The binder, a nanobody, covers a helical face, the neighbouring strands and the N-terminal tail of its target, a DUF4258 domain-containing protein from Chloroflexota. All structures here are computed, so every effect on binding is a prediction rather than a measurement.

Target sequence: MPADRRIVFTEYARMRMHQRDIGEGEARVALAASSSRHRRRKDGRSEVTERFGRRTLLVVYRYGGQTITVINAMWK

Starting binder: QVQLVESGGGLVQAGGSLRLSCAASGRTSGISAMAWFRQAPGKEREFVAAVFRNGSTKYADSVKGRFTISRDNAKNTVFLQMNSLKPEDTAVYYCAALDSSLVSTVSYIFTYWGQGTQVTVSS

In silico complex, binder last:
Amino acid sequence: MPADRRIVFTEYARMRMHQRDIGEGEARVALAASSSRHRRRKDGRSEVTERFGRRTLLVVYRYGGQTITVINAMWK
Amino acid sequence: QVQLVESGGGLVQAGGSLRLSCAASGRTSGISAMAWFRQAPGKEREFVAAVFRNGSTKYADSVKGRFTISRDNAKNTVFLQMNSLKPEDTAVYYCAALDSSLVSTVSYIFTYWGQGTQVTVSS
């Protein structure tokens, strides 16, 4: 994921991240890592998973233009 | 508001080691994470390693076990110890910092970027 992309968090994503004790920095690192596991879903959204210690972060996003919109994030 | 200056790059034989440093100056109190990225010719800039304010770290799979990110207790300097270097590690290495106090205005992955330091690994 190129570092020059803009990242926007939806209000829903920010609320869920707060409730789940997920740092914005962790989500940004998960999106940025070129070796991260990105998948395209059938509904047109995308996911990435990244390990942080013994937990795995799942970030759900959509991609358009130069902007990544984070829709949700959760620990797996 | 924050300046990042990298140092420690150079030319090294495959299998060798280098230690990169990044000094942060200015209004650093809002920094929640510092990281290294790299960019090889013709490739996109890619994540290498990060250290978060709480001390946790994250590495790209391609460097795990070979690279170690650390920061000093003053939290204004981060280091990247690079061991067992390979020709594919050849790149310009950039230091980056995330300022969490600017949440509403941050539009890129990290807030501040250094000018980069060249690492060249010869086969």
């Amino acid at each position: 994921m190129p570092a020059d992309r803009r990242i926007v968090f939806t209000e829903y994503a920010r609320m869920r991240m707060h409730q789940r004790d997920i740092g914005e920095g962790e989500a940004r690192v998960a999106l940025a890592a070129s070796s991260s596991r990105h998948r395209r879903r059938k509904d047109g959204r995308s996911e990435v998973t990244e390990r942080f210690g013994r937990r795995t972060l799942l970030v759900v996003y959509r991609y358009g233009g130069q902007t990544i919109t984070v829709i949700n994030a959760m620990w797996k | 508001q924050v300046q990042l200056v990298e140092s420690g790059g150079g030319l090294v034989q495959a299998g060798g080691s280098l230690r990169l440093s990044c000094a942060a100056s200015g209004r650093t109190s809002g920094i929640s994470a510092m990281a290294w990225f790299r960019q090889a010719p013709g490739k996109e800039r890619e994540f290498v390693a990060a250290v978060f304010r709480n001390g946790s770290t994250k590495y790209a799979d391609s460097v795990k076990g070979r690279f170690t990110i650390s920061r000093d207790n003053a939290k204004n300097t981060v280091f990247l110890q690079m061991n067992s270097l390979k020709p594919e590690d050849t790149a310009v290495y950039y230091c980056a910092a995330l300022d969490s106090s600017l949440v509403s205005t941050v539009s890129y992955i990290f807030t501040y970027w250094g000018q980069g330091t060249q690492v060249t690994v010869s086969s």

Numbering runs sequentially along each chain, without an antibody scheme. Initially, the binder's CDR2 and framework surround target Val29, while CDR3 lies against target Arg28 and the strand containing Ile7. Each mutant is made from, and compared with, the incumbent, the best design so far.

## Mutant 1

The replacements are p.Lys58Tyr and p.Val106Tyr. Binder Lys58 forms a salt bridge with target Glu50, hydrogen-bonds to the Arg51 backbone and contacts Val29 and Phe52; binder Val106 grazes target Ile7. With this pair, the binder is predicted to end up binding far worse. No reliable pose emerges. Losing the salt bridge is a plausible cause, though the two effects cannot be separated.

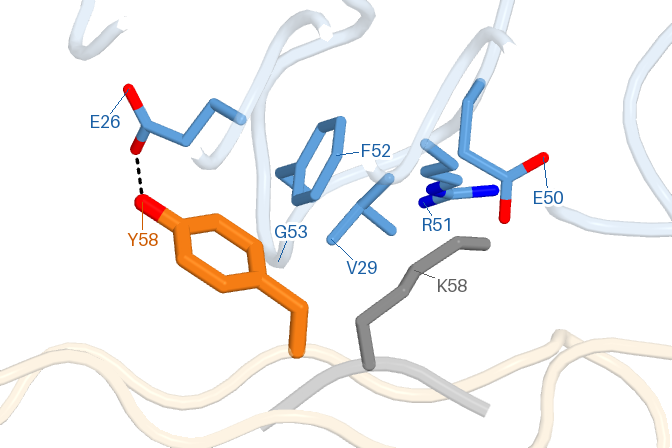
Binder p.Lys58Tyr is shown with the old side chain gray, the new one orange and target residues, including Val29, Glu50 and Arg51, blue. Throughout, dashed lines are the polar contacts of just the one model drawn; the text goes by what most predictions agree on, which may be fewer bonds.

## Mutant 2

Here p.Phe52Gly accompanies p.Val106Glu. Binder Phe52, in CDR2, rests against target Gly25, Glu26, Val29 and the target's own Phe52, whereas binder Val106 only brushes target Ile7. The computed outcome is a greatly destabilized complex. Its geometry is uncertain, but removing the ring probably empties a hydrophobic contact.

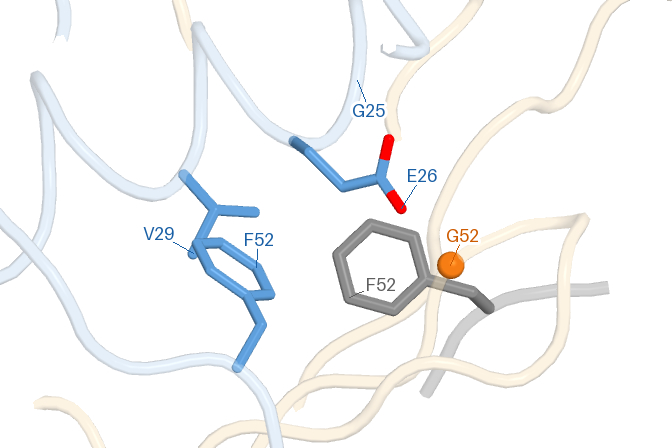
Binder p.Phe52Gly is shown with target Gly25, Glu26, Val29 and Phe52.

## Mutant 3

Alone, p.Phe52Tyr adds a hydroxyl to that same ring beside target Val29. After this replacement, the binder is expected to show a large loss in affinity relative to the incumbent. It cannot be placed with confidence, suggesting that the site lacks room or a bonding partner for the hydroxyl.

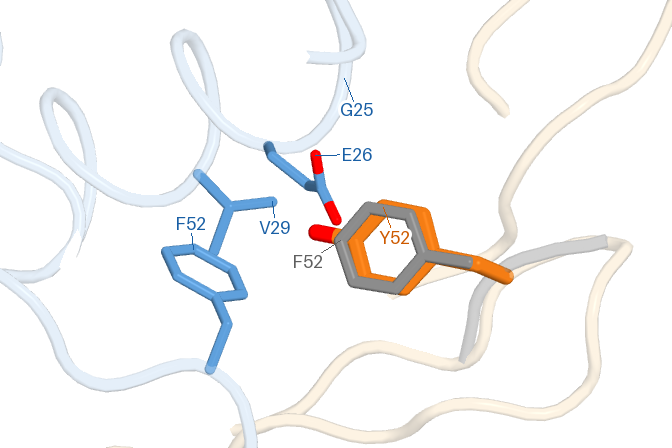
Binder p.Phe52Tyr is overlaid on the earlier pose beside target Gly25, Glu26, Val29 and Phe52.

## Mutant 4

In CDR3, p.Leu98Phe and p.Ile109Tyr enlarge two residues lying against target Arg28. Binder Ile109 also contacts target Ile7 and Ala32, and its backbone hydrogen-bonds to Arg28. The modelled interaction suffers severely. No dependable pose results; aromatic rings may be too bulky around the arginine.

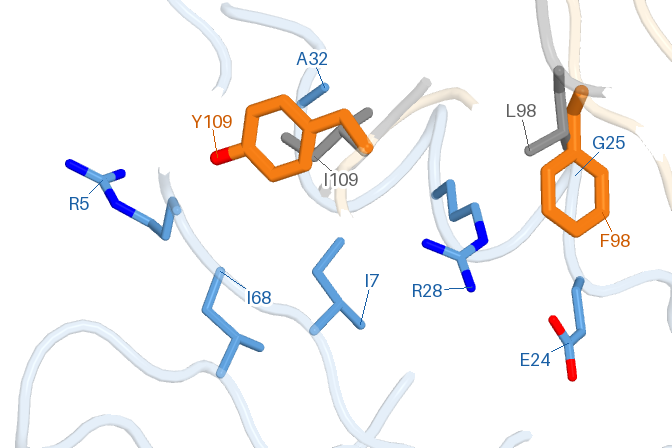
Binder p.Ile109Tyr and p.Leu98Phe appear near target Ile7, Gly25, Arg28 and Ala32.

## Mutant 5

With p.Phe52Lys and p.Ile109Tyr, a charged chain replaces the ring on target Val29, and a ring replaces the isoleucine on target Arg28. Predicted binding is sharply down versus the incumbent. The new contacts are unresolved, and either replacement could disrupt nonpolar packing.

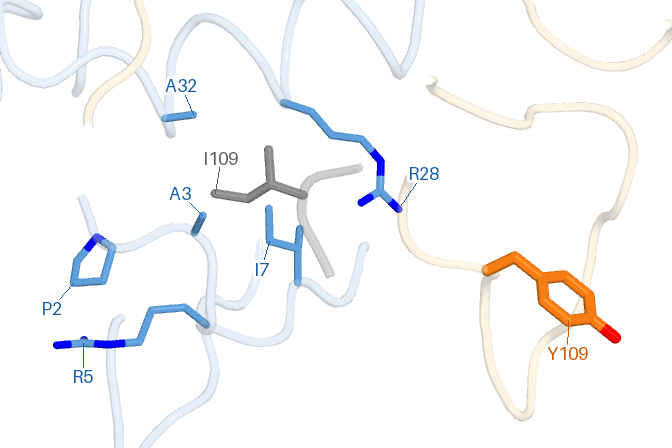
Binder p.Ile109Tyr is overlaid on the earlier pose near target Ile7, Arg28 and Ala32.

## Mutant 6

The replacement p.Thr111His alters a CDR3 residue with no persistent target contact. As long as it is included, the binder is expected to outbind the starting design, and this mutant becomes the incumbent. Binder His111 grazes target Arg28, binder Leu98 gains target Gly25, and binder Ile109 loses target Ile7 and Ala32. The loop may settle differently, but these contacts do not clearly explain the gain.

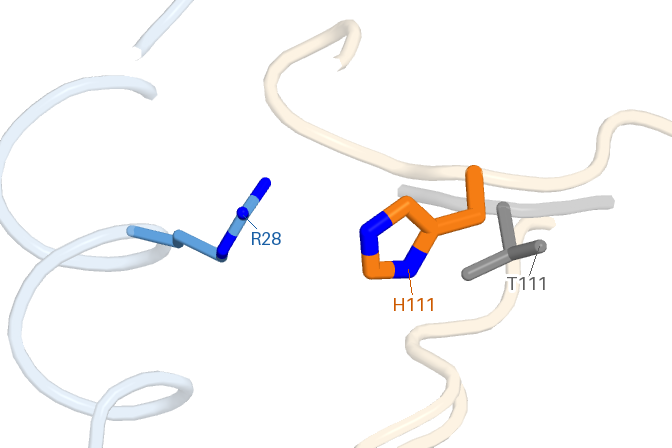
Binder p.Thr111His is shown with target Arg28.

## Mutant 7

This mutant combines p.Phe52Leu, at the Val29 patch of the target, with p.Ser107Ala. Binder Ser107 pairs backbone to backbone with target Ile7 and hydrogen-bonds to Arg28. As for this pair, the binder ends up binding far worse in the prediction. Binder Leu52 keeps the ring's partners except target Gly25, and binder Ala107 keeps only the backbone bond. Framework contacts with target Val29 and Ala32 also lapse, and new packing by binder Ala50 and Ile109 apparently cannot compensate.

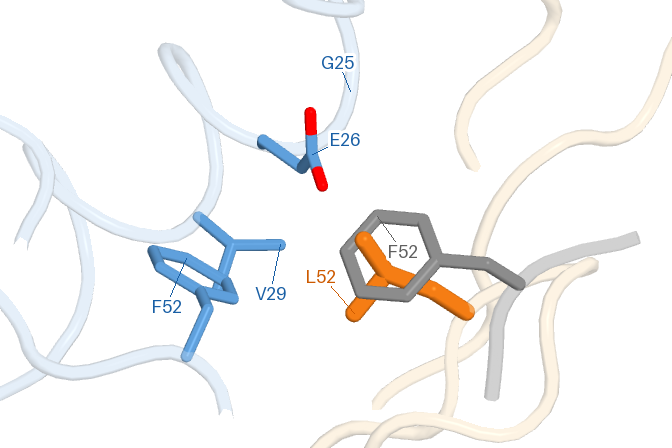
Binder p.Phe52Leu is shown with target Gly25, Glu26, Val29 and Phe52.

## Mutant 8

The replacement p.Ile109Val shortens a residue that now contacts target Arg28 and Ile68, with hydrogen bonds from its backbone to Arg5 and Arg28. The modelled outcome is a strongly destabilized complex. No convincing pose remains, suggesting that isoleucine's extra carbon helps seat CDR3.

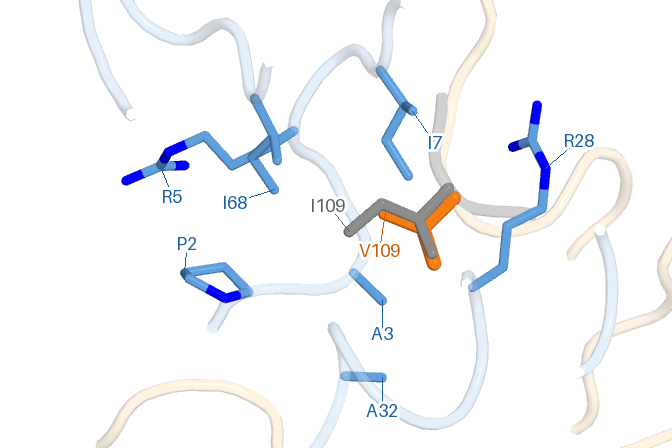
Binder p.Ile109Val appears among target Arg5, Ile7, Arg28, Ala32 and Ile68.

## Mutant 9

In CDR3, p.Thr105Gly removes a side chain that skims target Ile7 and Val8. Afterwards, the binder shows predicted affinity roughly at parity with the incumbent, which is retained. Glycine keeps both light contacts, while binder Tyr108 gains a hydrogen bond to target Arg6 and binder Ile109 regains target Ile7. The threonine side chain seems dispensable.

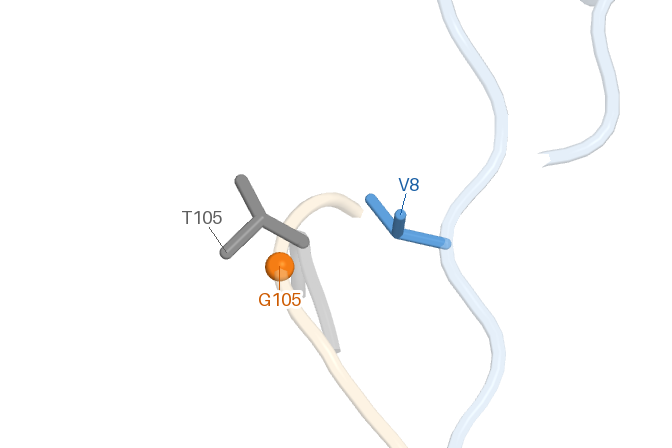
Binder p.Thr105Gly is shown with target Val8.

## Mutant 10

Together, p.Phe52Tyr and p.Phe110Tyr add hydroxyls to two rings that meet target Val29. The computed interaction suffers greatly, and no pose is trustworthy. Since p.Phe52Tyr alone has a similar effect, little can be inferred about binder position 110.

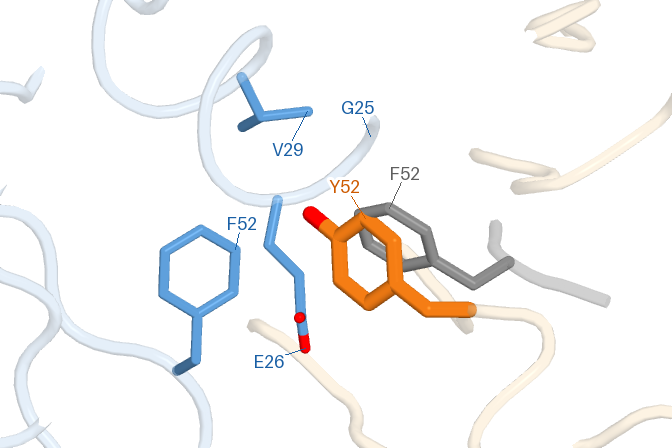
Binder p.Phe52Tyr is shown with target Gly25, Glu26, Val29 and Phe52.

## Mutant 11

The pair p.Thr105Asp and p.His111Asn changes light contacts, the first with target Ile7 and Val8, the second with Arg28. Predicted binding is steeply down against the incumbent. Neither new residue holds a contact. Binder Ser107 loses its bond to target Arg28, and binder Phe37 and Leu98 lose packing, although binder Ile109 regains target Ala32. Either replacement may shift the loop.

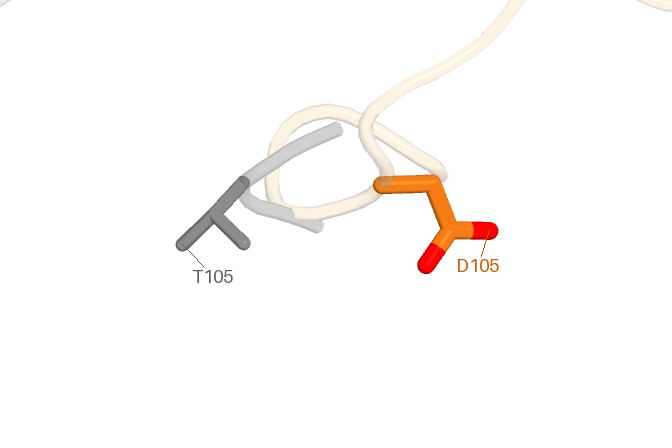
Binder p.Thr105Asp is shown with the old binder laid onto the new pose and no target residue close enough to draw.

## Mutant 12

Here p.Val103Ser joins p.Thr105Arg in CDR3. Binder Val103 has no lasting contact, and binder Thr105 brushes target Ile7 and Val8. With both included, the binder is predicted to outbind the incumbent, and both are carried forward. Binder Ser103 lightly meets target Arg14 and Glu24, while binder Arg105 grazes target Ile7 and Arg28. Serine plausibly suits those charged neighbours better than valine, but neither replacement can be credited alone.

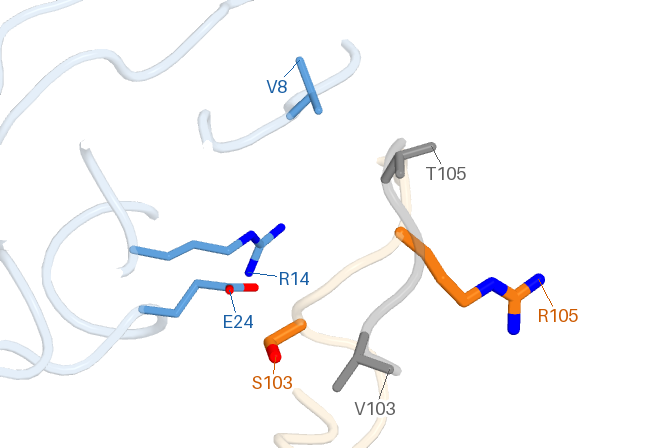
Binder p.Thr105Arg and p.Val103Ser appear with target Val8, Arg14 and Glu24.

## Mutant 13

The replacements p.Phe52Tyr and p.Ile109Phe enlarge residues resting on target Val29 and Arg28, respectively. The binder ends up with far worse modelled binding and no settled pose. The tyrosine could account for this by itself, leaving the phenylalanine's effect unknown.

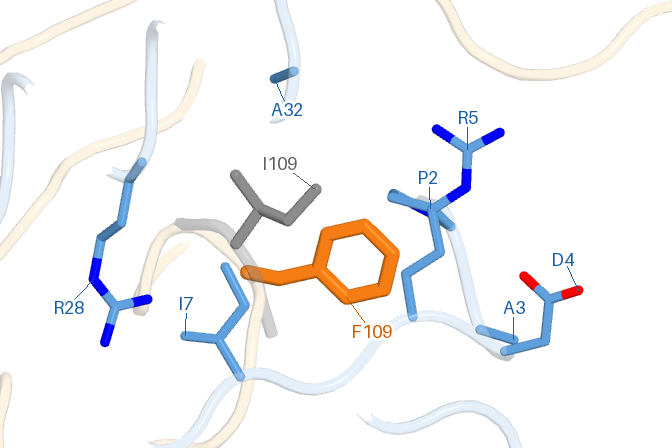
Binder p.Ile109Phe is overlaid on the earlier pose near target Ile7, Arg28 and Ala32.

## Mutant 14

The replacement p.Tyr108His changes a CDR3 residue that lies against target Arg6 and bonds through its backbone to Arg28. The predicted outcome leaves the complex about as stable as before, so the incumbent stays. Histidine keeps the Arg28 bond and trades the Arg6 packing for a hydrogen bond to the target's Asp4 backbone, perhaps an even exchange.

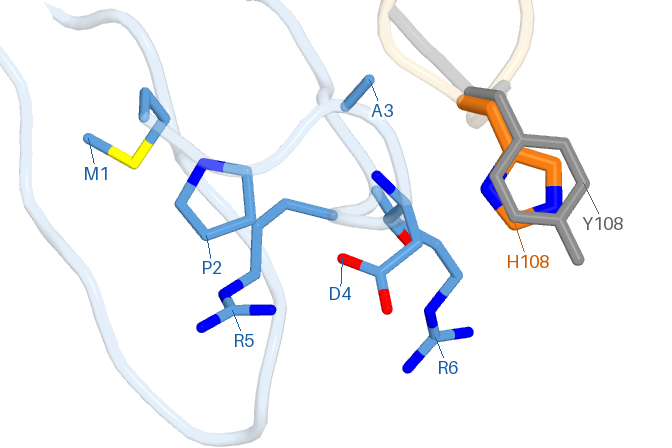
Binder p.Tyr108His is shown beside target Met1 through Arg6.

## Mutant 15

With p.Ile109Val and p.Phe110His, the residue on target Arg28 shrinks and the ring on target Val29 becomes polar. After these replacements, the binder is expected to show a large loss in affinity. Its placement is uncertain. The valine alone suffices for such a loss, so histidine cannot be judged separately.

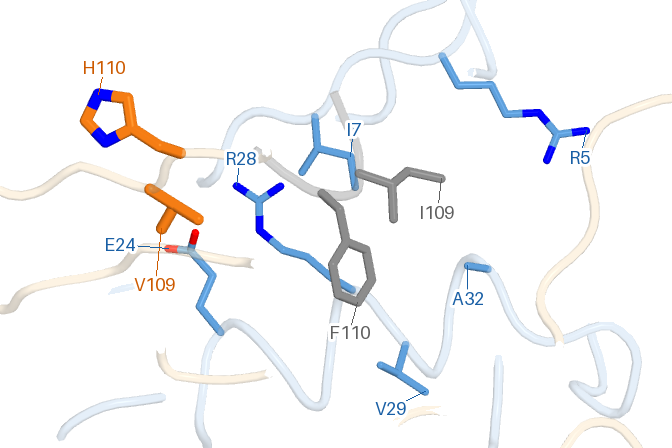
Binder p.Ile109Val and p.Phe110His are overlaid on the earlier pose near target Ile7, Arg28 and Val29.

## Mutant 16

The pair p.Phe52Ile and p.His111Val puts branched chains in place of rings that cover target Val29 and graze Arg28, respectively. The predicted interaction suffers heavily. No reliable contacts can be read, but isoleucine may fit a flat ring's site poorly, and histidine's earlier benefit is probably forfeited.

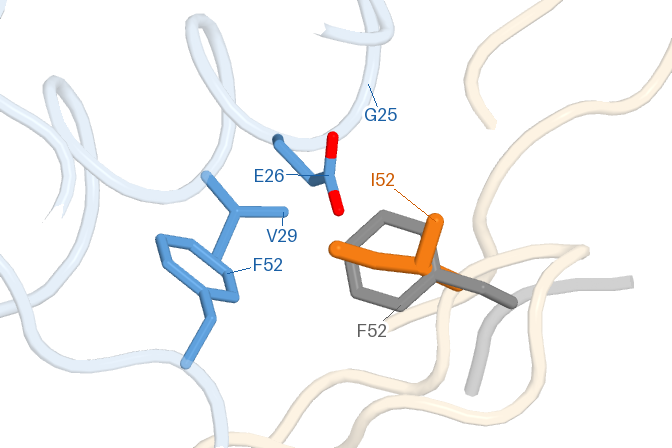
Binder p.Phe52Ile is shown with target Gly25, Glu26, Val29 and Phe52.

## Mutant 17

Here p.Ala33Asp alters a CDR1 residue without a stable contact, and p.Ser104Gly a CDR3 residue that brushes target Arg14. Computed binding is sharply up versus the incumbent, and both are carried forward. Binder Asp33 grazes target Gly25, and binder Gly104 skims target Val8, Arg14 and Glu24. Binder Ser103 now hydrogen-bonds to both Arg14 and Glu24, although binder Lys58, Asp61 and Leu98 lose some packing. Glycine's backbone freedom may let the serine reach its partners, but a contribution from aspartate cannot be excluded.

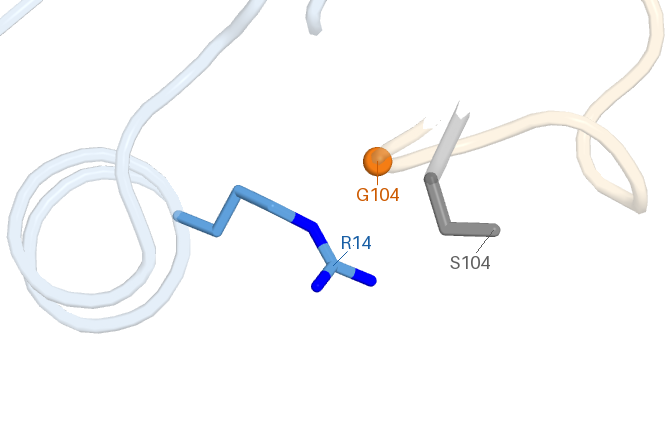
Binder p.Ser104Gly is shown with target Arg14.

## Mutant 18

In CDR2, p.Ala50Asp and p.Phe52Ser replace a methyl just reaching target Val29 and the ring covering it. As long as both are included, the binder is predicted to fall far short of the incumbent. No credible pose is found, plausibly because charged and small polar groups suit this hydrophobic patch poorly.

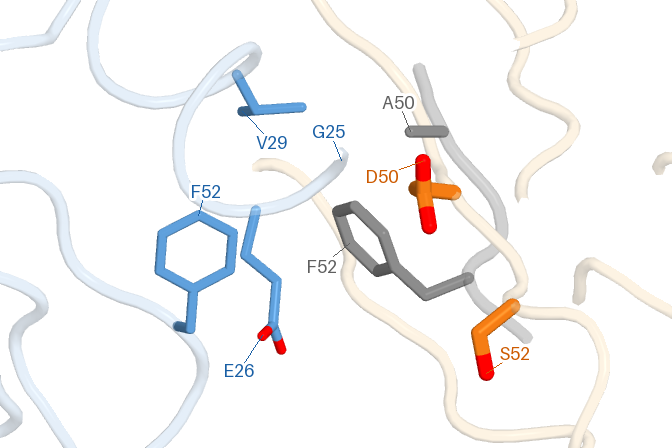
Binder p.Phe52Ser and p.Ala50Asp appear with target Gly25, Glu26, Val29 and Phe52.

## Mutant 19

The replacements are p.Ala50Val, at the edge of target Val29, and p.Tyr108Asn, where tyrosine contacts target Asp4 and Arg6 and bonds through its backbone to Arg28. The binder is predicted to end up binding worse, so the incumbent stands. Binder Val50 and Lys58 now press on target Val29, but binder Asn108 only skims target Pro2, Ala3 and Arg5, and binder Ser103 loses its bond to target Arg14. The CDR3 losses seem to outweigh the added packing.

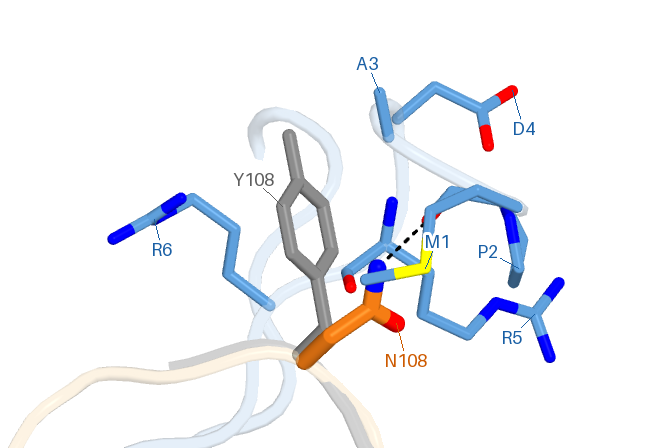
Binder p.Tyr108Asn is shown beside target Met1 through Arg6.

## The resulting design

The best design is mutant 17, which carries p.Ala33Asp, p.Val103Ser, p.Ser104Gly, p.Thr105Arg and p.Thr111His. Its interface is confidently modelled, and it is predicted to bind far better than the starting binder.

Final binder: QVQLVESGGGLVQAGGSLRLSCAASGRTSGISDMAWFRQAPGKEREFVAAVFRNGSTKYADSVKGRFTISRDNAKNTVFLQMNSLKPEDTAVYYCAALDSSLSGRVSYIFHYWGQGTQVTVSS

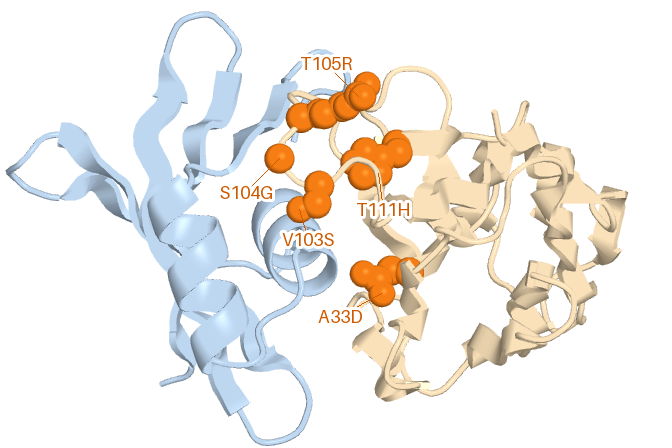
The final complex shows the target in pale blue, the binder in pale orange and side chains that differ from the start as orange spheres.

The predictions favor a hydrophobic cover over target Val29 and Ala32, supplied by binder Phe37, Phe47, Phe52, Ile109 and Phe110. They also favor keeping CDR3 anchored, with binder Ser107 paired to the target's Ile7 backbone and binder residues 107 to 109 hydrogen-bonded to target Arg28. Binder position 108 accepts tyrosine or histidine, and binder Lys58 is probably worth keeping opposite target Glu50.

Predicted gains come from the binder's periphery: histidine at 111, and a small polar Ser103 beside a flexible Gly104, facing target Arg14 and Glu24. The latter two are supported only together with their companions, binder Arg105 and Asp33.

The predictions argue most clearly against altering binder Phe52 or Ile109, where even an added hydroxyl or a missing carbon, respectively, is very costly. Less certainly, because the evidence comes from paired replacements, they disfavor charged groups against target Val29 and added aromatic bulk at binder positions 98 and 109.